User: The target is a bacterial acyltransferase.

Target sequence: MGLRAWLANDLAPLALIHPRLRRLLLNCAGAHIGKAGIMHGGTYGGSLSGLRIGDGTYINTGVSLHPTGGISIGANVALGPGVSIFTGTHDIGPATRRAVSPPHFQPVAIGDGCWLGANVVVHPGITIGPGCVIASGSIVTADCAPNGLYAGAPAVRKRELDP

Starting minibinder: SNEEEEIKARALLRELKEKAEKLKNSGAFEEFEKKHPHAYVVLAVMVNDTLSQDPDSDDFNDPDDFSYVFYLYGMIMSLAKKYGLLPVIEN

Here is the predicted structure of the unmutated complex.
Amino acid sequence: MGLRAWLANDLAPLALIHPRLRRLLLNCAGAHIGKAGIMHGGTYGGSLSGLRIGDGTYINTGVSLHPTGGISIGANVALGPGVSIFTGTHDIGPATRRAVSPPHFQPVAIGDGCWLGANVVVHPGITIGPGCVIASGSIVTADCAPNGLYAGAPAVRKRELDP
Amino acid sequence: SNEEEEIKARALLRELKEKAEKLKNSGAFEEFEKKHPHAYVVLAVMVNDTLSQDPDSDDFNDPDDFSYVFYLYGMIMSLAKKYGLLPVIEN
């Protein structure tokens, strides 16, 4: 097992690793993480070189980040427990093999100050503007304009938030 | 009290920086990398992080900074003990 894969998937997720040390270990594995609290980390699949996390951001337990296509998370963002962010997908093929190979990747960007509730799922290619709140359990399948409350599966804008 | 924890954390960080310097500059640490490359990366990351901190900084005043220093001390000493590196840093 290569060192980067071991750091990212076997060591950094361990509960005994302090959140600050986990950040440093993930950066050794190729990520670009500012001064952020990363609790347990969950799963960090794919290439970490595409992962950027701004200062003051908090990553709760069980978060799953798949940054091969690029994940940019801004400053002062809160990701609730179990949030999943994917950058990879497959085209839909015939009934004999629905997931056509190879996969393709589209970046995800989450603006400054966002709060994603527990178990939110973010689809590949999504941009969430700054200052958004995404309710727990939502599935974000379209871009979110700034300063909005979004909820549901699929997530839709429910109301405006003051900046 | 937070003032007591701060004083203890600053003193411990000064002590730990001295130990980290000794370890980083040792031939034993170079041999450790060859024998235990994964454990070396973990210890080296903590050593370098320790050396990058400033115990005299006005910004070193957050209880989370204090608890992290205590964590680093325990982890570095435990790994140094496990891998036979204590003689390097306790001389």

Expert: All structures and binding effects discussed here come from computation, not measurement.

User: Does the V45→L + Y71→F variant bind the target more tightly than the starting design does?

Expert: No, it is predicted to bind less tightly. The binder's V45, on helix 3, sits against target L24, L25 and C28, whereas leucine keeps only C28. On helix 4, Y71 hydrogen-bonds to the target backbone at L16 and H18. Phenylalanine lacks the hydroxyl and loses that bonding, along with contact to target I17. Either edit could be responsible, and the starting design remains the parent sequence.

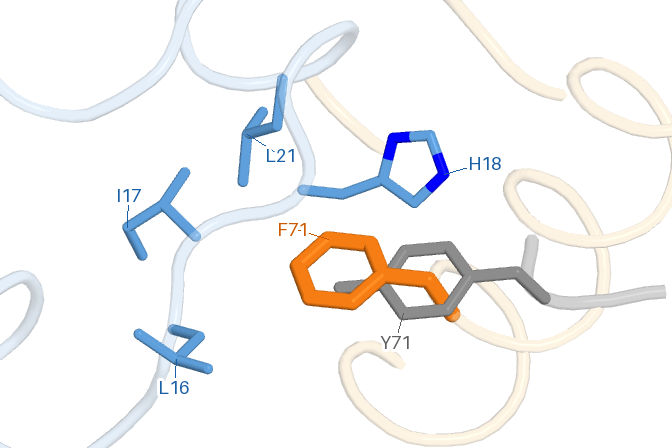
Y71→F beside target L16, I17, H18 and L21, with the old side chain in gray, the new one in orange and target residues in blue. Each close-up shows one of several predicted models, with close polar atoms joined by dashes; a bond that most other predictions lack is treated as absent in the text.

User: Is V45→S favourable or unfavourable for binding?

Expert: Strongly unfavourable, by prediction. The binder can no longer be placed reliably on the target, so there are no new contacts to read. Serine is small and polar, and probably a poor substitute for valine against the hydrophobic patch of target L24, L25 and C28.

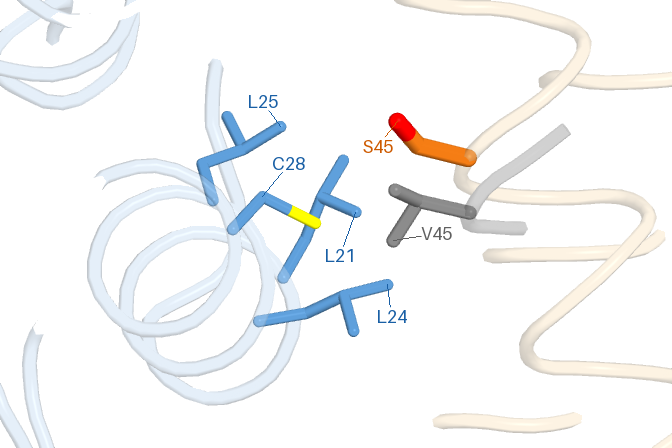
V45→S with target L21, L24, L25 and C28.

User: How is binding affected by H38→R + K82→L?

Expert: Positively, in the model. The binder's H38, on helix 3, lies against target L3 and W6. Arginine gives up L3, keeps W6 and reaches the backbone of target M1 with a hydrogen bond. Position 82, on helix 4, has no consistent target contact as either lysine or leucine. The new bond is a plausible explanation, but this step cannot separate the edits. Both enter the parent sequence.

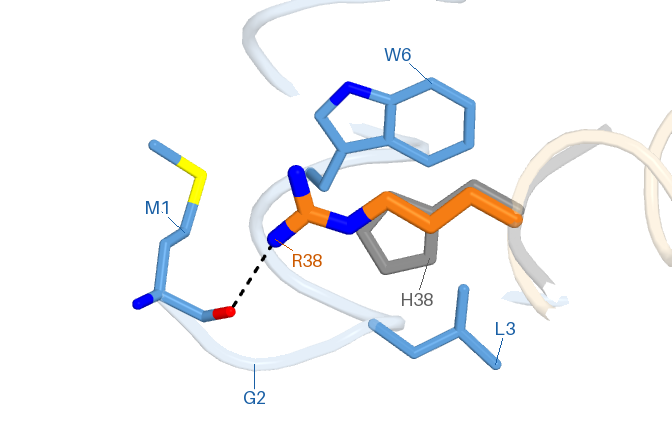
H38→R with target M1, G2, L3 and W6.

User: What is Y71→H likely to do to binding?

Expert: Likely diminish it. Histidine still meets target I17 and H18 and bonds to the H18 backbone, but loses tyrosine's bond to target L16 and its contact with L21. Binder D49 also loses its salt bridge to target R20. A few contacts form elsewhere, yet the shorter ring seems unable to span the site as tyrosine does.

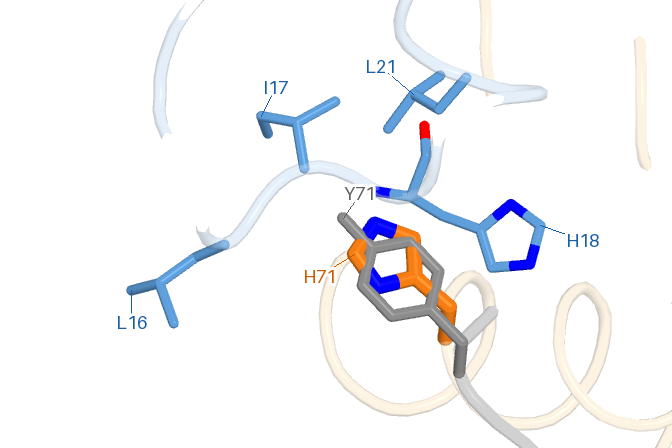
Y71→H with target L16, I17, H18 and L21.

User: Is binding gained or reduced with R38→V?

Expert: Greatly reduced, according to the prediction, which finds no dependable arrangement for the complex. Valine's short, branched side chain cannot supply arginine's hydrogen bond to target M1, and it may also fall short of target W6.

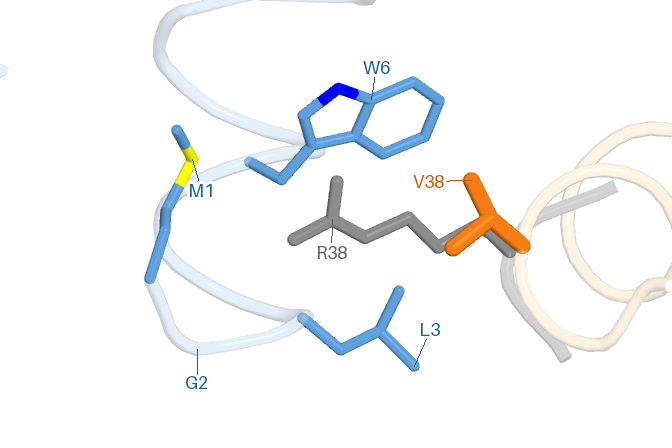
R38→V with target M1, G2, L3 and W6.

User: Does the R38→N variant enhance binding to the target?

Expert: No, it reduces predicted binding. Asparagine keeps the contact with target W6, but the bond to the target's M1 backbone is gone. An amide can donate hydrogen bonds, so the likely problem is reach.

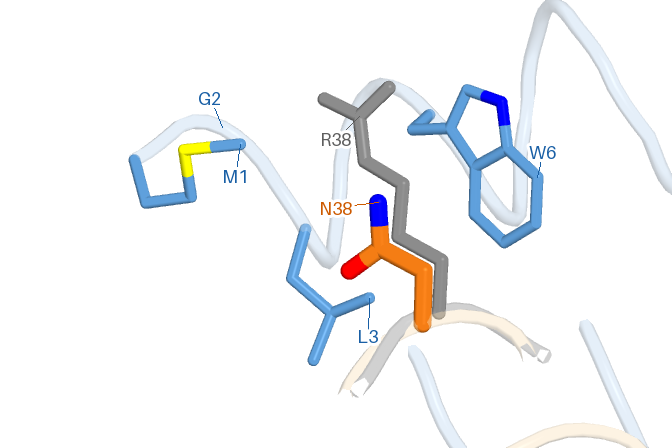
R38→N with target M1, G2, L3 and W6.

User: Does the V41→L + V45→E variant bind more tightly than the parent sequence?

Expert: No, it is expected to bind far less tightly, and no trustworthy binding geometry emerges. In the parent sequence, V41 on helix 3 rests against target L3 and L7, and V45 against target L24. Glutamate would bring a charge into a greasy patch, while leucine might crowd its neighbours. Their shares of the loss are unknown.

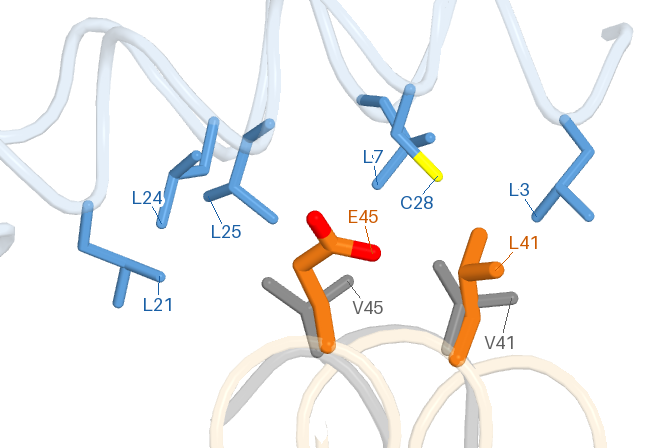
V41→L + V45→E with target L3, L7, L21, L24, L25 and C28.

User: Would you call Q53→T + Y68→M favourable or unfavourable?

Expert: Very unfavourable, as modelled. The binder's loop residue Q53 only grazes target R20, while threonine hydrogen-bonds to it. On helix 4, methionine keeps Y68's contacts with target H18 and R20 and adds L21, and binder S67 gains a bond to H18. These contacts don't explain the drop, and neither edit is carried forward.

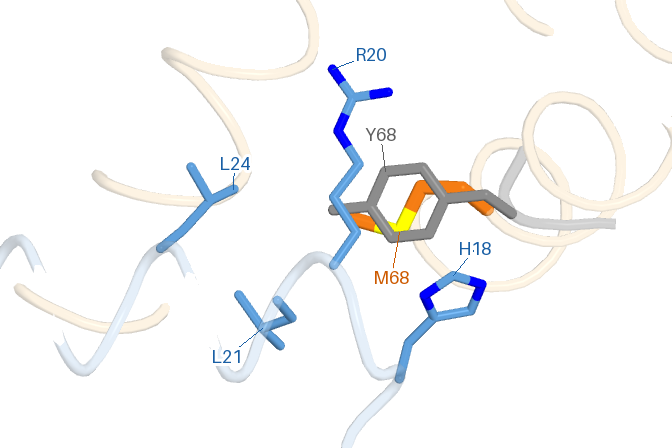
Y68→M with target H18, R20, L21 and L24.

User: How does L72→Y affect binding?

Expert: The predicted effect is positive. The binder's L72, on helix 4, makes no lasting contact with the target, whereas tyrosine brushes target R20, L21 and L24. Binder V45 gains target L21 and S67 bonds to target H18, although V42 loses target W6. With such light direct contact, the larger ring may help by settling its neighbours. Y72 joins the parent sequence.

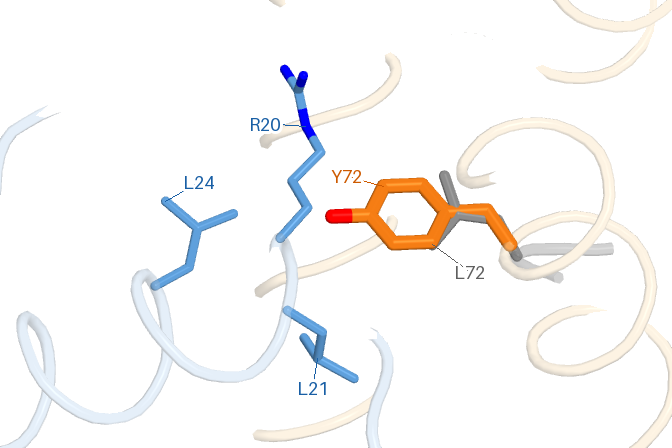
L72→Y with target R20, L21 and L24.

User: What is Q53→T likely to do on its own?

Expert: Likely enhance binding. Glutamine's glancing contact with target R20 again becomes a hydrogen bond. Binder loop residue P63 now meets target R23 and K35, and D64 meets R20, so threonine may help seat the loop. This suggests that Y68→M caused the earlier pair's loss, though that variant also lacked Y72. The parent sequence takes on T53.

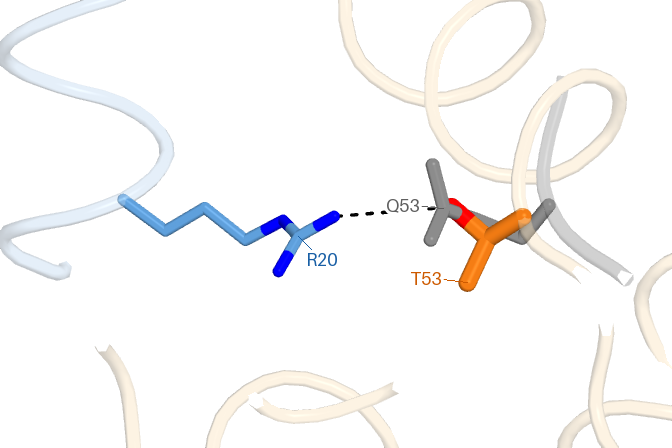
Q53→T with target R20.

User: Is binding gained or reduced with R38→M?

Expert: Reduced, in the prediction. Methionine is long and flexible and still lies against target W6, but its side chain has no donor for the target's M1 backbone. Length alone is apparently not enough.

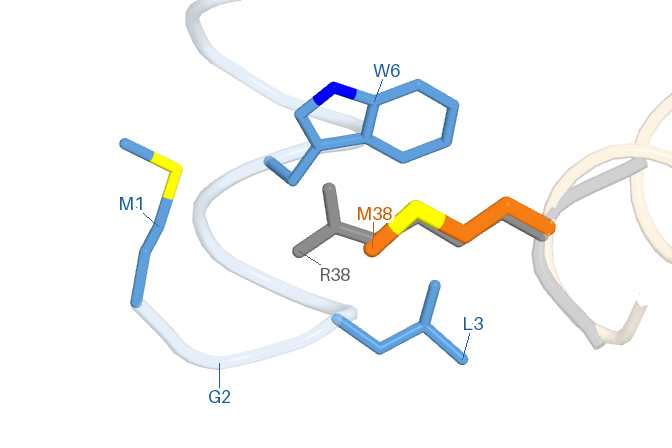
R38→M with target M1, G2, L3 and W6.

User: Does the V45→F + D64→T variant enhance binding?

Expert: No, it sharply reduces modelled binding. Phenylalanine trades valine's contacts with target L21 and L24 for L25 and C28. Binder D64 touches target H18 and forms salt bridges with R20 and R23, while threonine loses all of this and meets target I38 instead. Binder R38 also loses its bond to target M1, and V41 shifts from target L3 and L7 to W6. A bulky ring displacing helix 3 and the missing charge could both contribute.

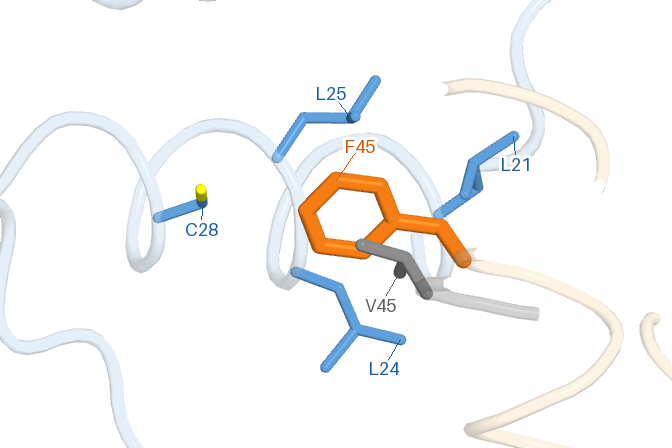
V45→F with target L21, L24, L25 and C28.

User: Does the M46→F variant bind more tightly than the parent sequence?

Expert: No, far less tightly by prediction, with the binder's placement left uncertain. Its M46, on helix 3, fits against target L21. Phenylalanine is hydrophobic too, but its rigid ring probably cannot fit a space that flexible methionine adapts to.

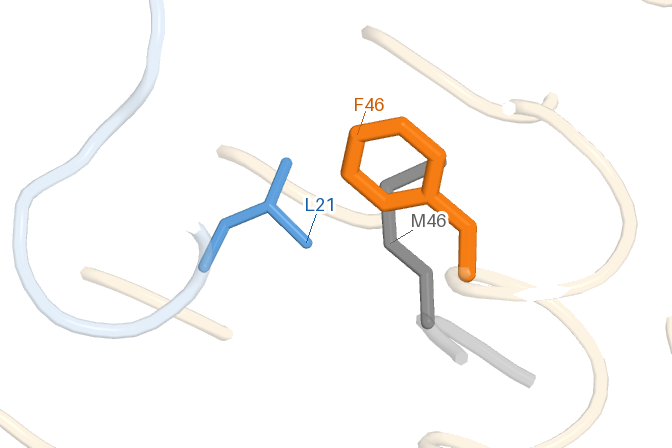
M46→F with target L21.

User: Is Y72→E favourable or unfavourable?

Expert: Unfavourable, in the computed complex. Tyrosine's light touch on target R20, L21 and L24 disappears, and glutamate forms no stable contact, even with R20 nearby. Binder D65 gains a salt bridge to R20, but V45 loses target L21 and P63 loses target R23 and K35. As with leucine here, the ring's support for its neighbours seems to be missing.

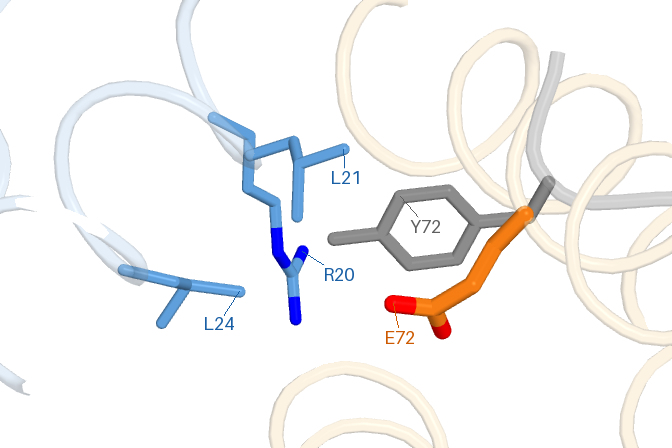
Y72→E with target R20, L21 and L24.

User: How is binding affected by R38→F?

Expert: Negatively, the model suggests. Phenylalanine contacts target L3 as well as W6, and binder V42 regains W6, but the bond to the target's M1 backbone is lost. The extra hydrophobic contact apparently does not make up for it.

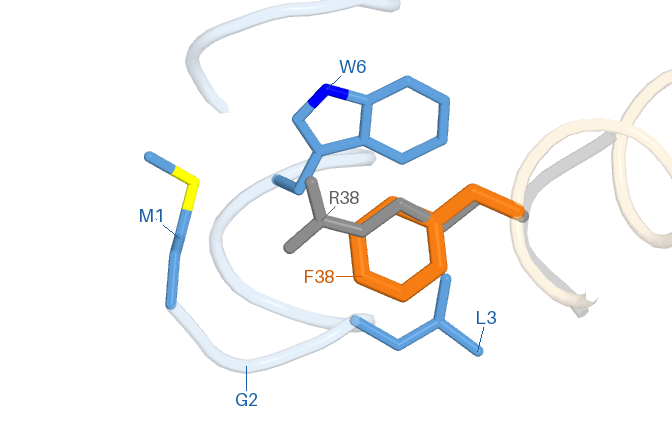
R38→F with target M1, G2, L3 and W6.

User: What is V45→L + Y68→K likely to do to binding?

Expert: Likely diminish it greatly. Leucine touches target L25 in place of valine's L21 and L24. Lysine keeps tyrosine's contacts with target H18 and R20 and adds a backbone hydrogen bond with H18, but it puts a positive charge beside that arginine. Target R20 loses its salt bridge with binder D49 and gains bridges with D62 and D65, while binder P63 leaves target R23 and K35. Either edit could drive this rearrangement, and neither is kept.

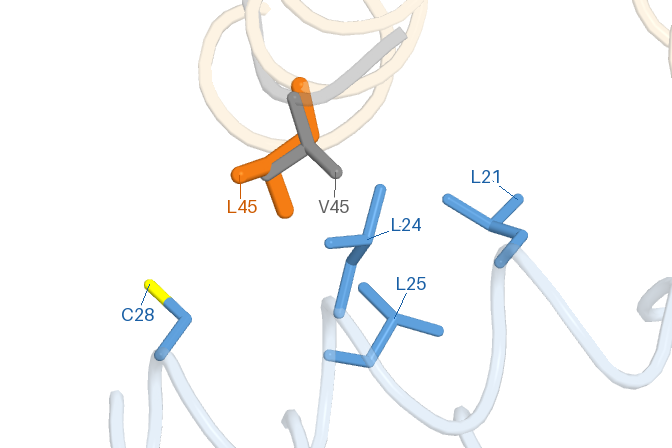
V45→L with target L21, L24, L25 and C28.

User: Which design comes out best overall?

Expert: The one carrying H38→R + Q53→T + L72→Y + K82→L. It is predicted to bind far better than the starting design, with a confidently modelled interface.

Its sequence is: SNEEEEIKARALLRELKEKAEKLKNSGAFEEFEKKHPRAYVVLAVMVNDTLSTDPDSDDFNDPDDFSYVFYYYGMIMSLAKLYGLLPVIEN

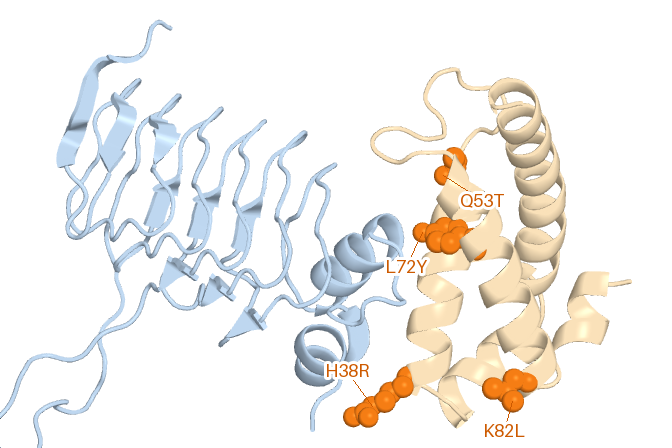
The final complex, with the target in pale blue, the binder in pale orange and the side chains that differ from the start as orange spheres.

User: So what does this target want from a binder?

Expert: The predictions favor a close-fitting hydrophobic face on helix 3, with binder V41 against target L3 and L7, V45 against L21 and L24, and M46 against L21. Avoid serine at 45 and phenylalanine at 46. Larger or charged residues at 45 also fare poorly, though they appear only alongside other edits. At binder position 38, arginine beats valine, asparagine, methionine and phenylalanine, probably because it both lies against target W6 and bonds to the M1 backbone.

Around target R20, the predictions favor acidic and hydrogen-bonding partners: binder D49 and D64 form salt bridges, with D64 also reaching target R23, and T53 adds a hydrogen bond. Binder P63 rests against target R23 and K35.

On helix 4, they favor tyrosines. Binder Y71 bonds to the target's L16 backbone and covers I17, H18 and L21, which histidine does only in part. Y68 lies against target H18 and R20, next to S67's bond to H18, and seems worth keeping, although the evidence comes from paired edits. At 72, tyrosine is preferred to leucine or glutamate despite its light contact.